The target is a DUF488 domain-containing protein from Bdellovibrionota.

Target sequence: MLRQGSVSDLITDRVNREKGYVVITMRRYPRFVRRELRDEYLSTMSPDSKLHESWLSAKRRHHDHNGAFSRVHYENRFTVSPEGWADLERLCRLAKRKTVYLVCQCRVGDRCHREMLLMLAREIFNTPAEEPKNDYPDFKKRIPGFRRSISRQLPRSA

Starting minibinder sequence: MEVMADFTDSFQDFLDDIDEDELVEAEEFIKLLKEVYKRTGNDDLFKELKRLVYKYAKKNGGKLTYDDIIKVFFEIIKMLKKFFKSQ

Computed backbone of the complex, before any changes:
Amino acid sequence: MLRQGSVSDLITDRVNREKGYVVITMRRYPRFVRRELRDEYLSTMSPDSKLHESWLSAKRRHHDHNGAFSRVHYENRFTVSPEGWADLERLCRLAKRKTVYLVCQCRVGDRCHREMLLMLAREIFNTPAEEPKNDYPDFKKRIPGFRRSISRQLPRSA
Amino acid sequence: MEVMADFTDSFQDFLDDIDEDELVEAEEFIKLLKEVYKRTGNDDLFKELKRLVYKYAKKNGGKLTYDDIIKVFFEIIKMLKKFFKSQ
Repeated sequence: MLRQGSVSDLITDRVNREKGYVVITMRRYPRFVRRELRDEYLSTMSPDSKLHESWLSAKRRHHDHNGAFSRVHYENRFTVSPEGWADLERLCRLAKRKTVYLVCQCRVGDRCHREMLLMLAREIFNTPAEEPKNDYPDFKKRIPGFRRSISRQLPRSA
Repeated sequence: MEVMADFTDSFQDFLDDIDEDELVEAEEFIKLLKEVYKRTGNDDLFKELKRLVYKYAKKNGGKLTYDDIIKVFFEIIKMLKKFFKSQ
């Protein structure tokens, strides 16, 4: 099953590292998180640098995590690279036989790209995944487009 | 357990604002512990946590290296886990 967690959950042992497969899915690796605490680090499923910097700037200016998410139109701007799609698909296959934790800095309960990845896993790859804590209505409207884009990445499109 | 999560979040922000070759005043790290004190209301715990920070800062005249900051963080997490387990 695909699950979510925060770096704080990882540090405080709320993530089951003994039985779960722990993936850090952040633009930049959190330097204090020792490599022994995770199984894999992937930046390929993270927001691009422009979106990430826009969100950080808005969050710092307004001191509001979820407000900043809305202000920068995060749901409309977030996308996954071809490499990120391959990684997500591979993790979804693993999640069918063991627990896989997607871990980023955002707390569980805050709006985050981690939850949009859970939606993609459920809607595109039919993977058992934890239900997001938040609604993403604008992102949900984009899912059919992602489905078409993934189909074009297969070799048979010629 | 919320207290440790909040502390860890504050620590991540703290690390993002410093350079690896920068020496940091012990008192700047101790500011992160003020919320732990507010949430626990435990004077002895706070005193022990501060003592630990000053112990690591001693070799650099009241300042912490980047490596010391990370070591102190994990020792504090260990102490908090013991504290909350005993509650």

Nothing here has been tested at the bench: all structures and effects on binding are computed predictions.

## Round 1: D9E

Asp9, in the binder's first helix, hydrogen-bonds to target Ser8 and lies against target Arg107, forming a salt bridge. In the prediction, D9E appears to have no effect on binding, so the starting design remains the parent. Glu9 keeps the Arg107 contacts but loses the hydrogen bond, while binder Met1 gains contact with target Arg14. Either acid seems to serve about equally well.

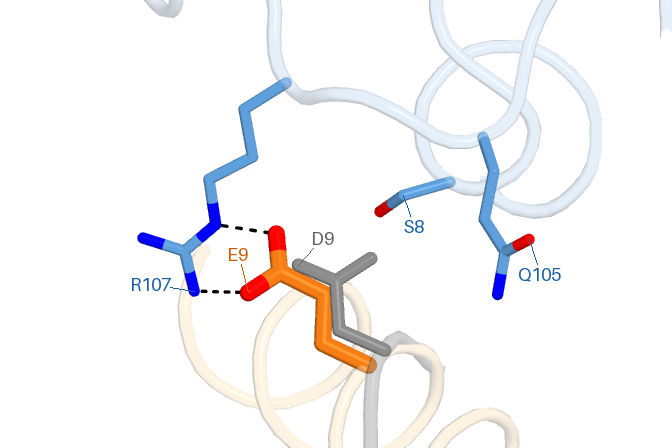
D9E beside target Ser8, Gln105 and Arg107, with the old side chain in gray, the new one in orange and target residues in blue. Here and below, any dashes link polar atoms that lie close in one sampled model; some don't hold up in repeat predictions, and the text doesn't count them.

## Round 2: D9S + I18E

This round replaces the same Asp9 along with binder Ile18, a loop residue with no steady target contact. With D9S + I18E, predicted binding comes out weaker than for the parent, which stays. The variant has no reliable placement on the target. Serine cannot form the salt bridge to target Arg107, but the loop change may also be responsible.

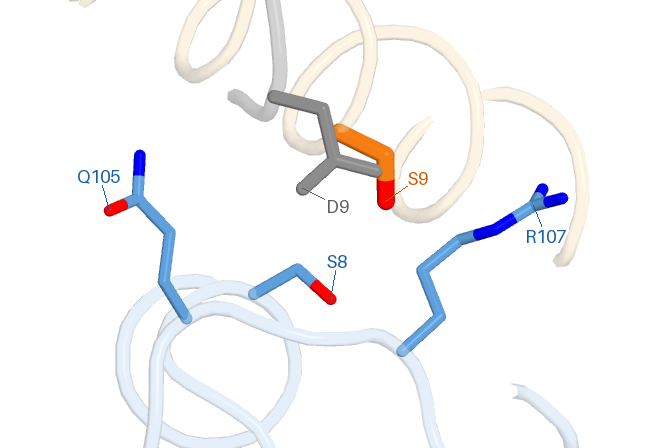
D9S with target Ser8, Gln105 and Arg107.

## Round 3: E2L + F11Q + E20R + K81E

Binder Glu2 grazes target Arg14 and Arg107, Phe11 rests on target Phe32, and Glu20 pairs with target Arg31. Binder Lys81, in the fourth helix, pairs with target Asp13 and hydrogen-bonds to the backbone of target Ile11. For this variant, predicted affinity falls, and the parent is kept. The complex is too uncertain to read contacts from. Both charge reversals would put like charges together, and an aromatic contact is removed too, leaving several possible causes.

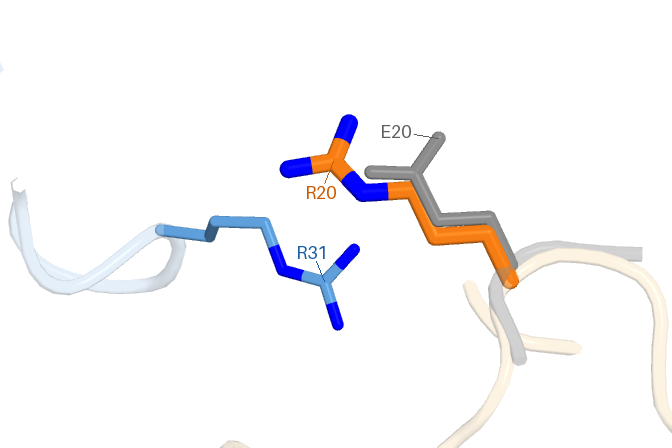
E20R near target Arg31, with the variant laid onto the parent's pose.

## Round 4: E2R + F73V + F74I + K81M

Alongside Glu2 and Lys81, this round changes two rings in the binder's fourth helix: Phe73, against target Ile11 and Phe32, and Phe74, against target Ile11 and Arg34. The set is predicted to make the binder bind worse and is dropped. No dependable pose emerges. Smaller branched side chains may underfill the hydrophobic contact, and methionine cannot supply lysine's charge.

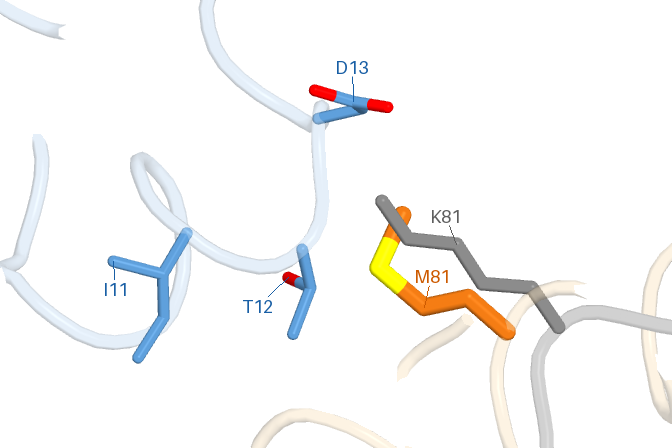
K81M with target Ile11, Thr12 and Asp13.

## Round 5: F11Q

Binder Phe11, which rests on target Phe32, now changes alone. F11Q is predicted to hurt binding, and the parent stands. The model again cannot place the binder with confidence. A polar amide is probably a poor substitute for a ring here, whether for covering Phe32 or for supporting the binder's own fold. This change could by itself account for round 3.

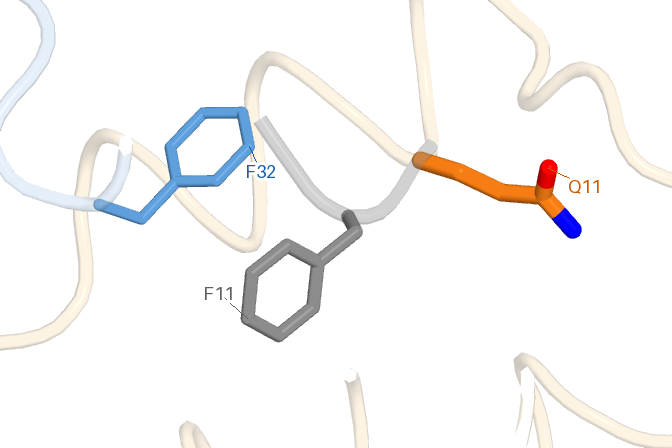
F11Q near target Phe32, with the variant superimposed on the parent's pose.

## Round 6: E2Y + T8M + I70W + K81S

Binder Thr8 sits against target Ser8 and Ile11, and binder Ile70 against target Phe32; the peripheral Glu2 and salt-bridging Lys81 change with them. The combination appears to impair modelled binding and is not kept. With the pose unresolved, crowding by methionine or tryptophan and the loss of lysine's polar contacts are only possibilities.

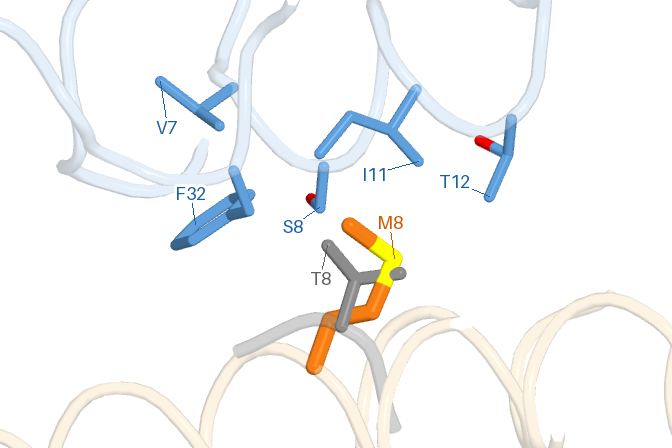
T8M among target Val7, Ser8, Ile11, Thr12 and Phe32.

## Round 7: D9F

Binder Asp9 still holds its hydrogen bond to target Ser8 and its salt bridge to target Arg107. With D9F, predicted binding comes out far stronger, and this variant becomes the parent. Phe9 lies across target Ser6, Ser8 and Arg107. Binder Thr8 now hydrogen-bonds to Ser8, while binder Gln12 loses contact with target Val7.

A flat ring can cover a broad surface and interact favorably with arginine's guanidinium group. That is likely worth more here than a salt bridge, for which water competes.

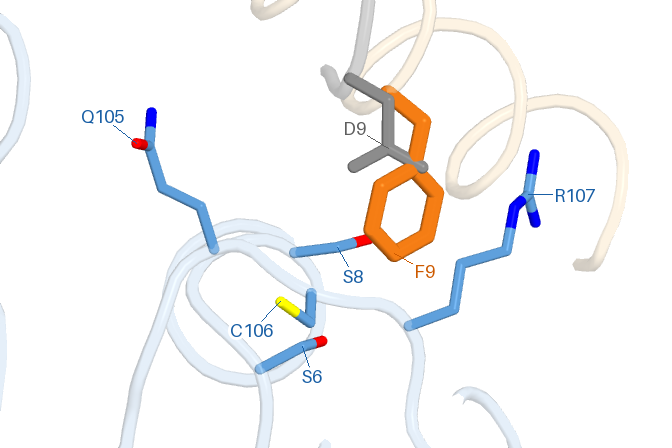
D9F with target Ser6, Ser8, Gln105, Cys106 and Arg107.

## Round 8: L15Y + D67S + F74L + K81Q

In the new parent, binder Leu15 and Phe74 touch target Phe32, Asp67 pairs with target Arg31, and Lys81 engages target Ile11 and Asp13. For this variant, predicted affinity falls, so the parent is unchanged.

Tyr15 keeps the Phe32 contact and hydrogen-bonds to the Arg31 backbone, but Ser67 has no steady contact, and Leu74 and Gln81 only brush the target. Elsewhere, binder Gln12 and Asp13 gain polar contacts with target Gln105 and Lys59 respectively, while binder Thr8 loses its hydrogen bond. The weakened grip of the fourth helix plausibly outweighs the gains.

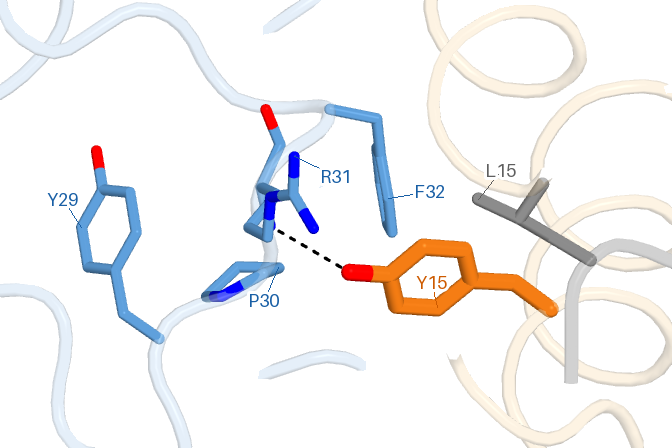
L15Y with target Tyr29, Pro30, Arg31 and Phe32.

## Round 9: F9I + D17I

Binder Phe9 covers target Ser6, Ser8 and Arg107, while binder Asp17 only skims target Arg60. F9I + D17I is predicted to make the binder bind far worse and is discarded. No trustworthy pose remains. The result suggests that position 9 needs the ring's shape as well as its hydrophobicity, although D17I may share the blame.

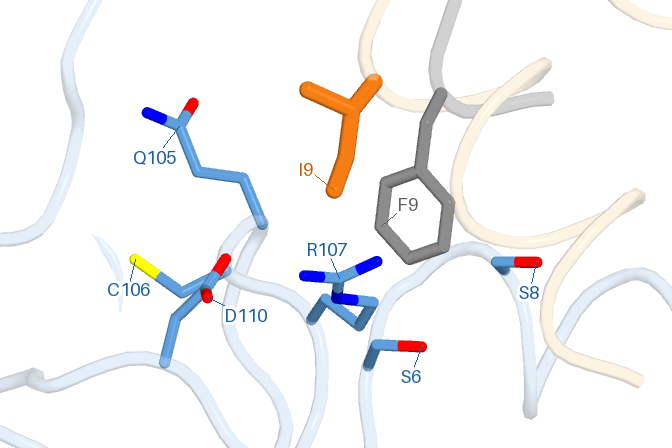
F9I with target Ser6, Ser8, Gln105, Cys106, Arg107 and Asp110.

## Round 10: T8V

Binder Thr8 touches target Ser8 and hydrogen-bonds to it. The T8V change is predicted to help binding and is carried forward. Val8 contacts both target Ser8 and Ile11, and binder Gln12 gains a hydrogen bond to the backbone of target Gln105. Valine has nearly threonine's shape, with a methyl in place of the hydroxyl, which probably suits the nonpolar Ile11 better.

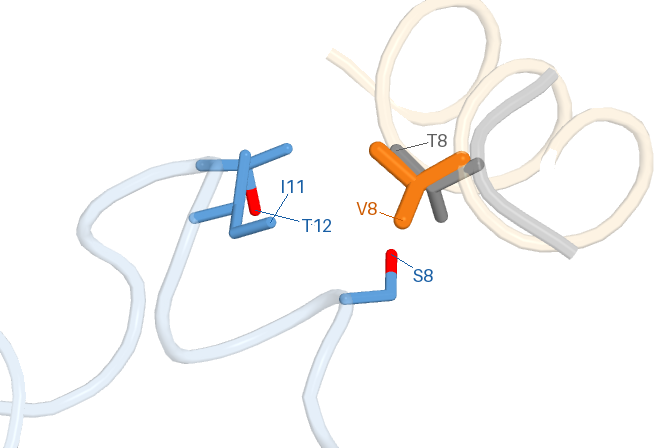
T8V with target Ser8, Ile11 and Thr12.

## Round 11: L15F + L52A

Binder Leu15 rests on target Phe32, whereas Leu52, in the third helix, has no regular contact with the target. L15F + L52A appears to improve predicted binding, and both changes enter the parent. Phe15 stays on Phe32, and Ala52 still makes no steady contact. Binder Asp16 gains a hydrogen bond to target Gln105, while binder Ile70 leaves Phe32. Ring-to-ring packing is an attractive explanation, but an indirect effect of L52A cannot be excluded.

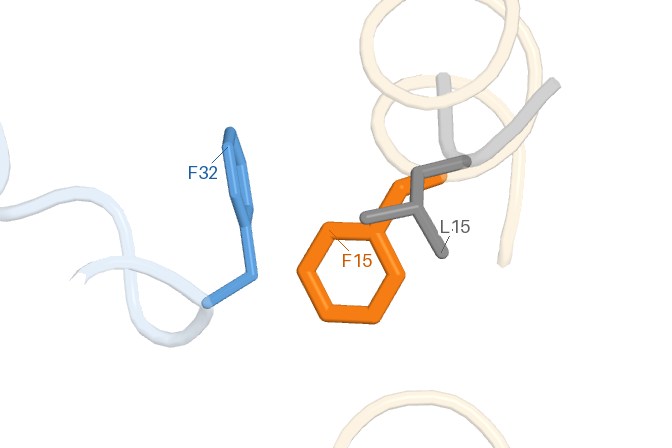
L15F beside target Phe32.

## Round 12: E2Q

Binder Glu2 makes only glancing contact with target Arg14. With E2Q, computed binding comes out about equal to the parent's, and the change is not adopted. Gln2 is just as peripheral, suggesting that the charge here contributes little.

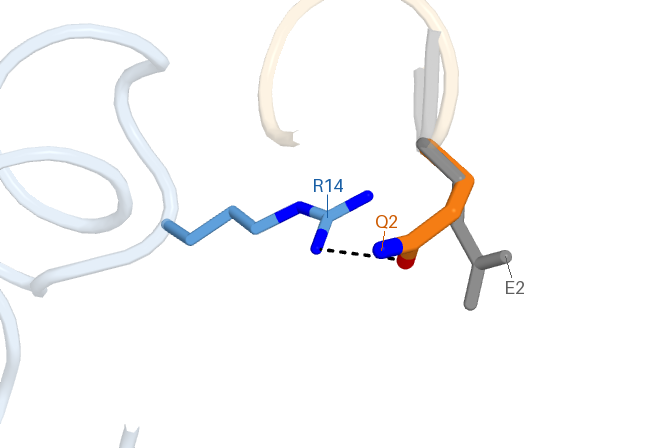
E2Q near target Arg14.

## Round 13: D6E + F9M + D13S + F73W

Binder Asp6 pairs with target Arg107, which Phe9 covers along with target Ser6 and Ser8. Binder Asp13 grazes target Lys59, and Phe73 lies on target Ile11 and Phe32. For this variant, predicted affinity falls sharply, and the parent is retained.

Glu6 and Ser13 make no steady contacts, and Met9 keeps Ser8 and Arg107 but misses Ser6. Trp73 preserves the packing and adds a hydrogen bond to the Phe32 backbone. Losing both the ring and the salt bridge at Arg107 is a likely cause, though no change is isolated.

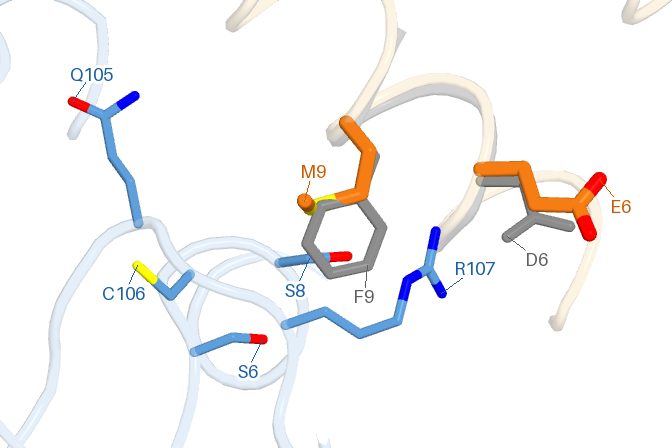
F9M and D6E with target Ser6, Ser8, Gln105, Cys106 and Arg107.

## Round 14: E2L + A5L + D17P + E20D

Binder Glu2 skims target Arg14, and the Ala5 backbone hydrogen-bonds to target Ser8. Binder Asp17 and Glu20 form salt bridges with target Arg60 and Arg31 respectively. These changes are predicted to make the binder bind worse and are left behind.

Leu5 keeps the backbone bond and adds packing on target Ser8 and Asp9, and Asp20 keeps its bridge, but Leu2 and Pro17 lose touch with the target. Binder Ile70 returns to target Phe32, while binder Met1 and Asp16 lose their hydrogen bonds. Proline removes the Arg60 bridge and may distort the first helix, which could explain the decline.

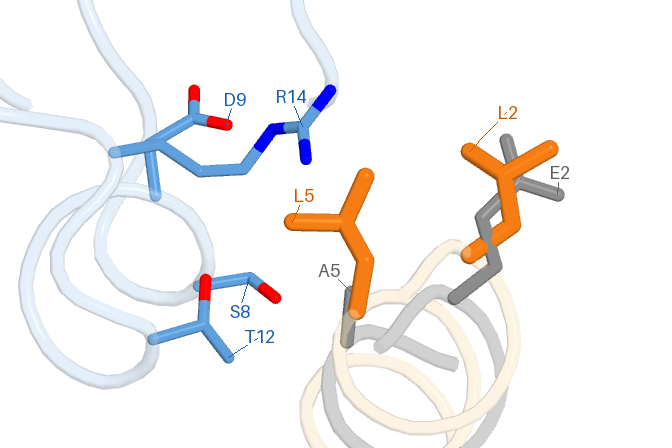
A5L and E2L with target Ser8, Asp9, Thr12 and Arg14.

## Round 15: E20Y

Glu20, in a binder loop, forms a salt bridge with target Arg31. E20Y is predicted to hurt binding, so the glutamate stays. Tyr20 hardly reaches Arg31. Binder Ile70 regains target Phe32, but binder Asp16 and Asp17 lose their links to target Gln105 and Arg60. Unlike position 9, this site seems to favor an acid, perhaps because a ring cannot lie against the arginine from here.

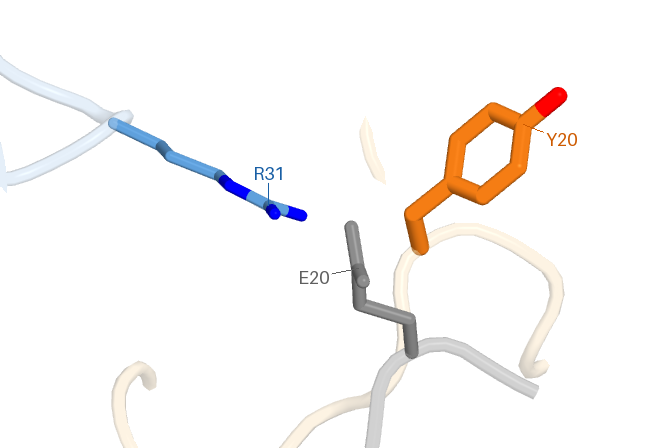
E20Y near target Arg31.

## Round 16: M1S + D16E + E28K + F74W

The backbone of binder Met1 hydrogen-bonds to target Arg14, and Asp16 hydrogen-bonds to target Gln105. Binder Glu28, in the second helix, has no steady contact, and Phe74 lies on target Phe32 and Arg34. The combination appears to improve modelled binding and becomes the parent.

Ser1 keeps the backbone bond, and Lys28 stays out of the interface. Glu16 exchanges Gln105 for packing on target Leu56 and a salt bridge with target Lys59. Trp74 spans target Ile11, Arg34 and Leu37 and hydrogen-bonds to the Phe32 backbone, while binder Ile70 again touches Phe32. The longer reach of both Glu16 and Trp74 plausibly helps, but their effects cannot be separated from the rest.

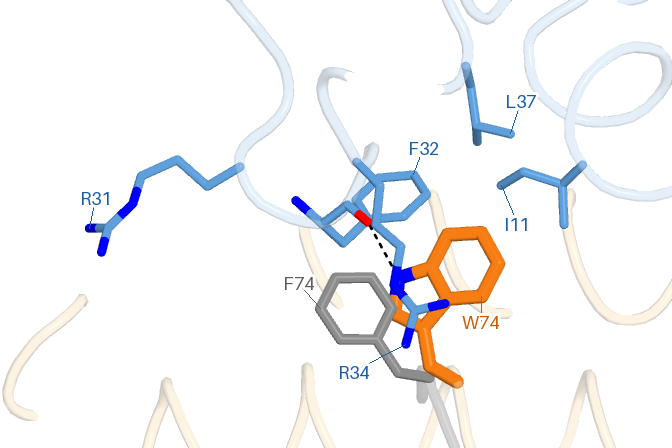
F74W with target Ile11, Arg31, Phe32, Arg34 and Leu37.

## Round 17: A5Q

Binder Ala5 hydrogen-bonds to target Ser8 through its backbone. With A5Q, predicted binding comes out about equal to the parent's, and alanine is kept. Gln5 retains that bond, hydrogen-bonds to target Asp9 and Arg14, and touches target Thr12 and Arg14. Binder Ser1 loses its own bond to Arg14, so the new contacts may partly just replace an old one.

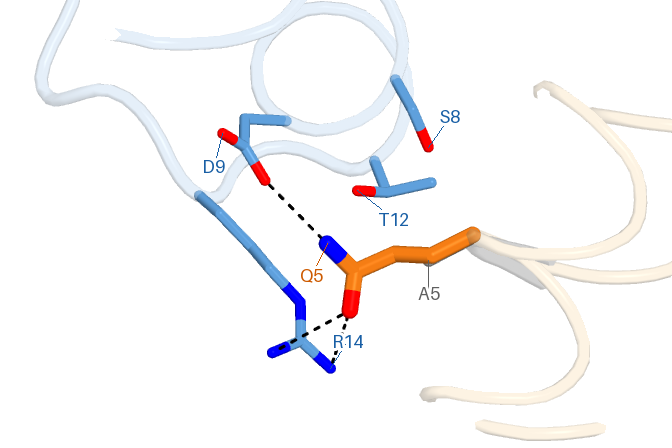
A5Q with target Ser8, Asp9, Thr12 and Arg14.

## The final design

The best design is the round 16 variant, carrying M1S + T8V + D9F + L15F + D16E + E28K + L52A + F74W. It is predicted to bind far better than the starting design, with a confidently modelled interface.

Final sequence: SEVMADFVFSFQDFFEDIDEDELVEAEKFIKLLKEVYKRTGNDDLFKELKRAVYKYAKKNGGKLTYDDIIKVFWEIIKMLKKFFKSQ

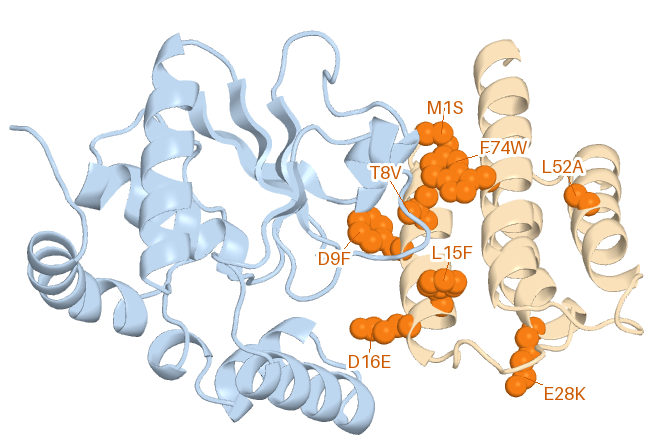
The whole final complex, with the target in pale blue, the binder in pale orange and side chains that differ from the start as orange spheres.

## What the target wants

The predictions favor a hydrophobic, largely aromatic surface over target Ile11 and Phe32, supplied by the binder's first and fourth helices: Val8, Phe11, Phe15, Ile70, Phe73, Trp74 and Ile77. They also favor a ring at binder position 9, across target Ser6, Ser8 and Arg107. Single changes support Phe9, Val8 and Phe11 directly, while Phe15 and Trp74 have support only in combination.

Around that core, the predictions favor complementary charges. Binder Asp6, Glu16, Asp17 and Glu20 face target Arg107, Lys59, Arg60 and Arg31 respectively, and binder Lys81 faces target Asp13. Of these, only Glu20 is changed alone; Lys81 is replaced only in combinations, all predicted to bind worse. Binder positions 2 and 5 accept glutamine without a predicted benefit.

The predictions argue against glutamine at binder position 11 and tyrosine at 20. With less certainty, they also discourage giving up the ring at 9, shrinking the rings at 73 and 74, placing proline in the first helix, and removing or reversing the paired charges around the core.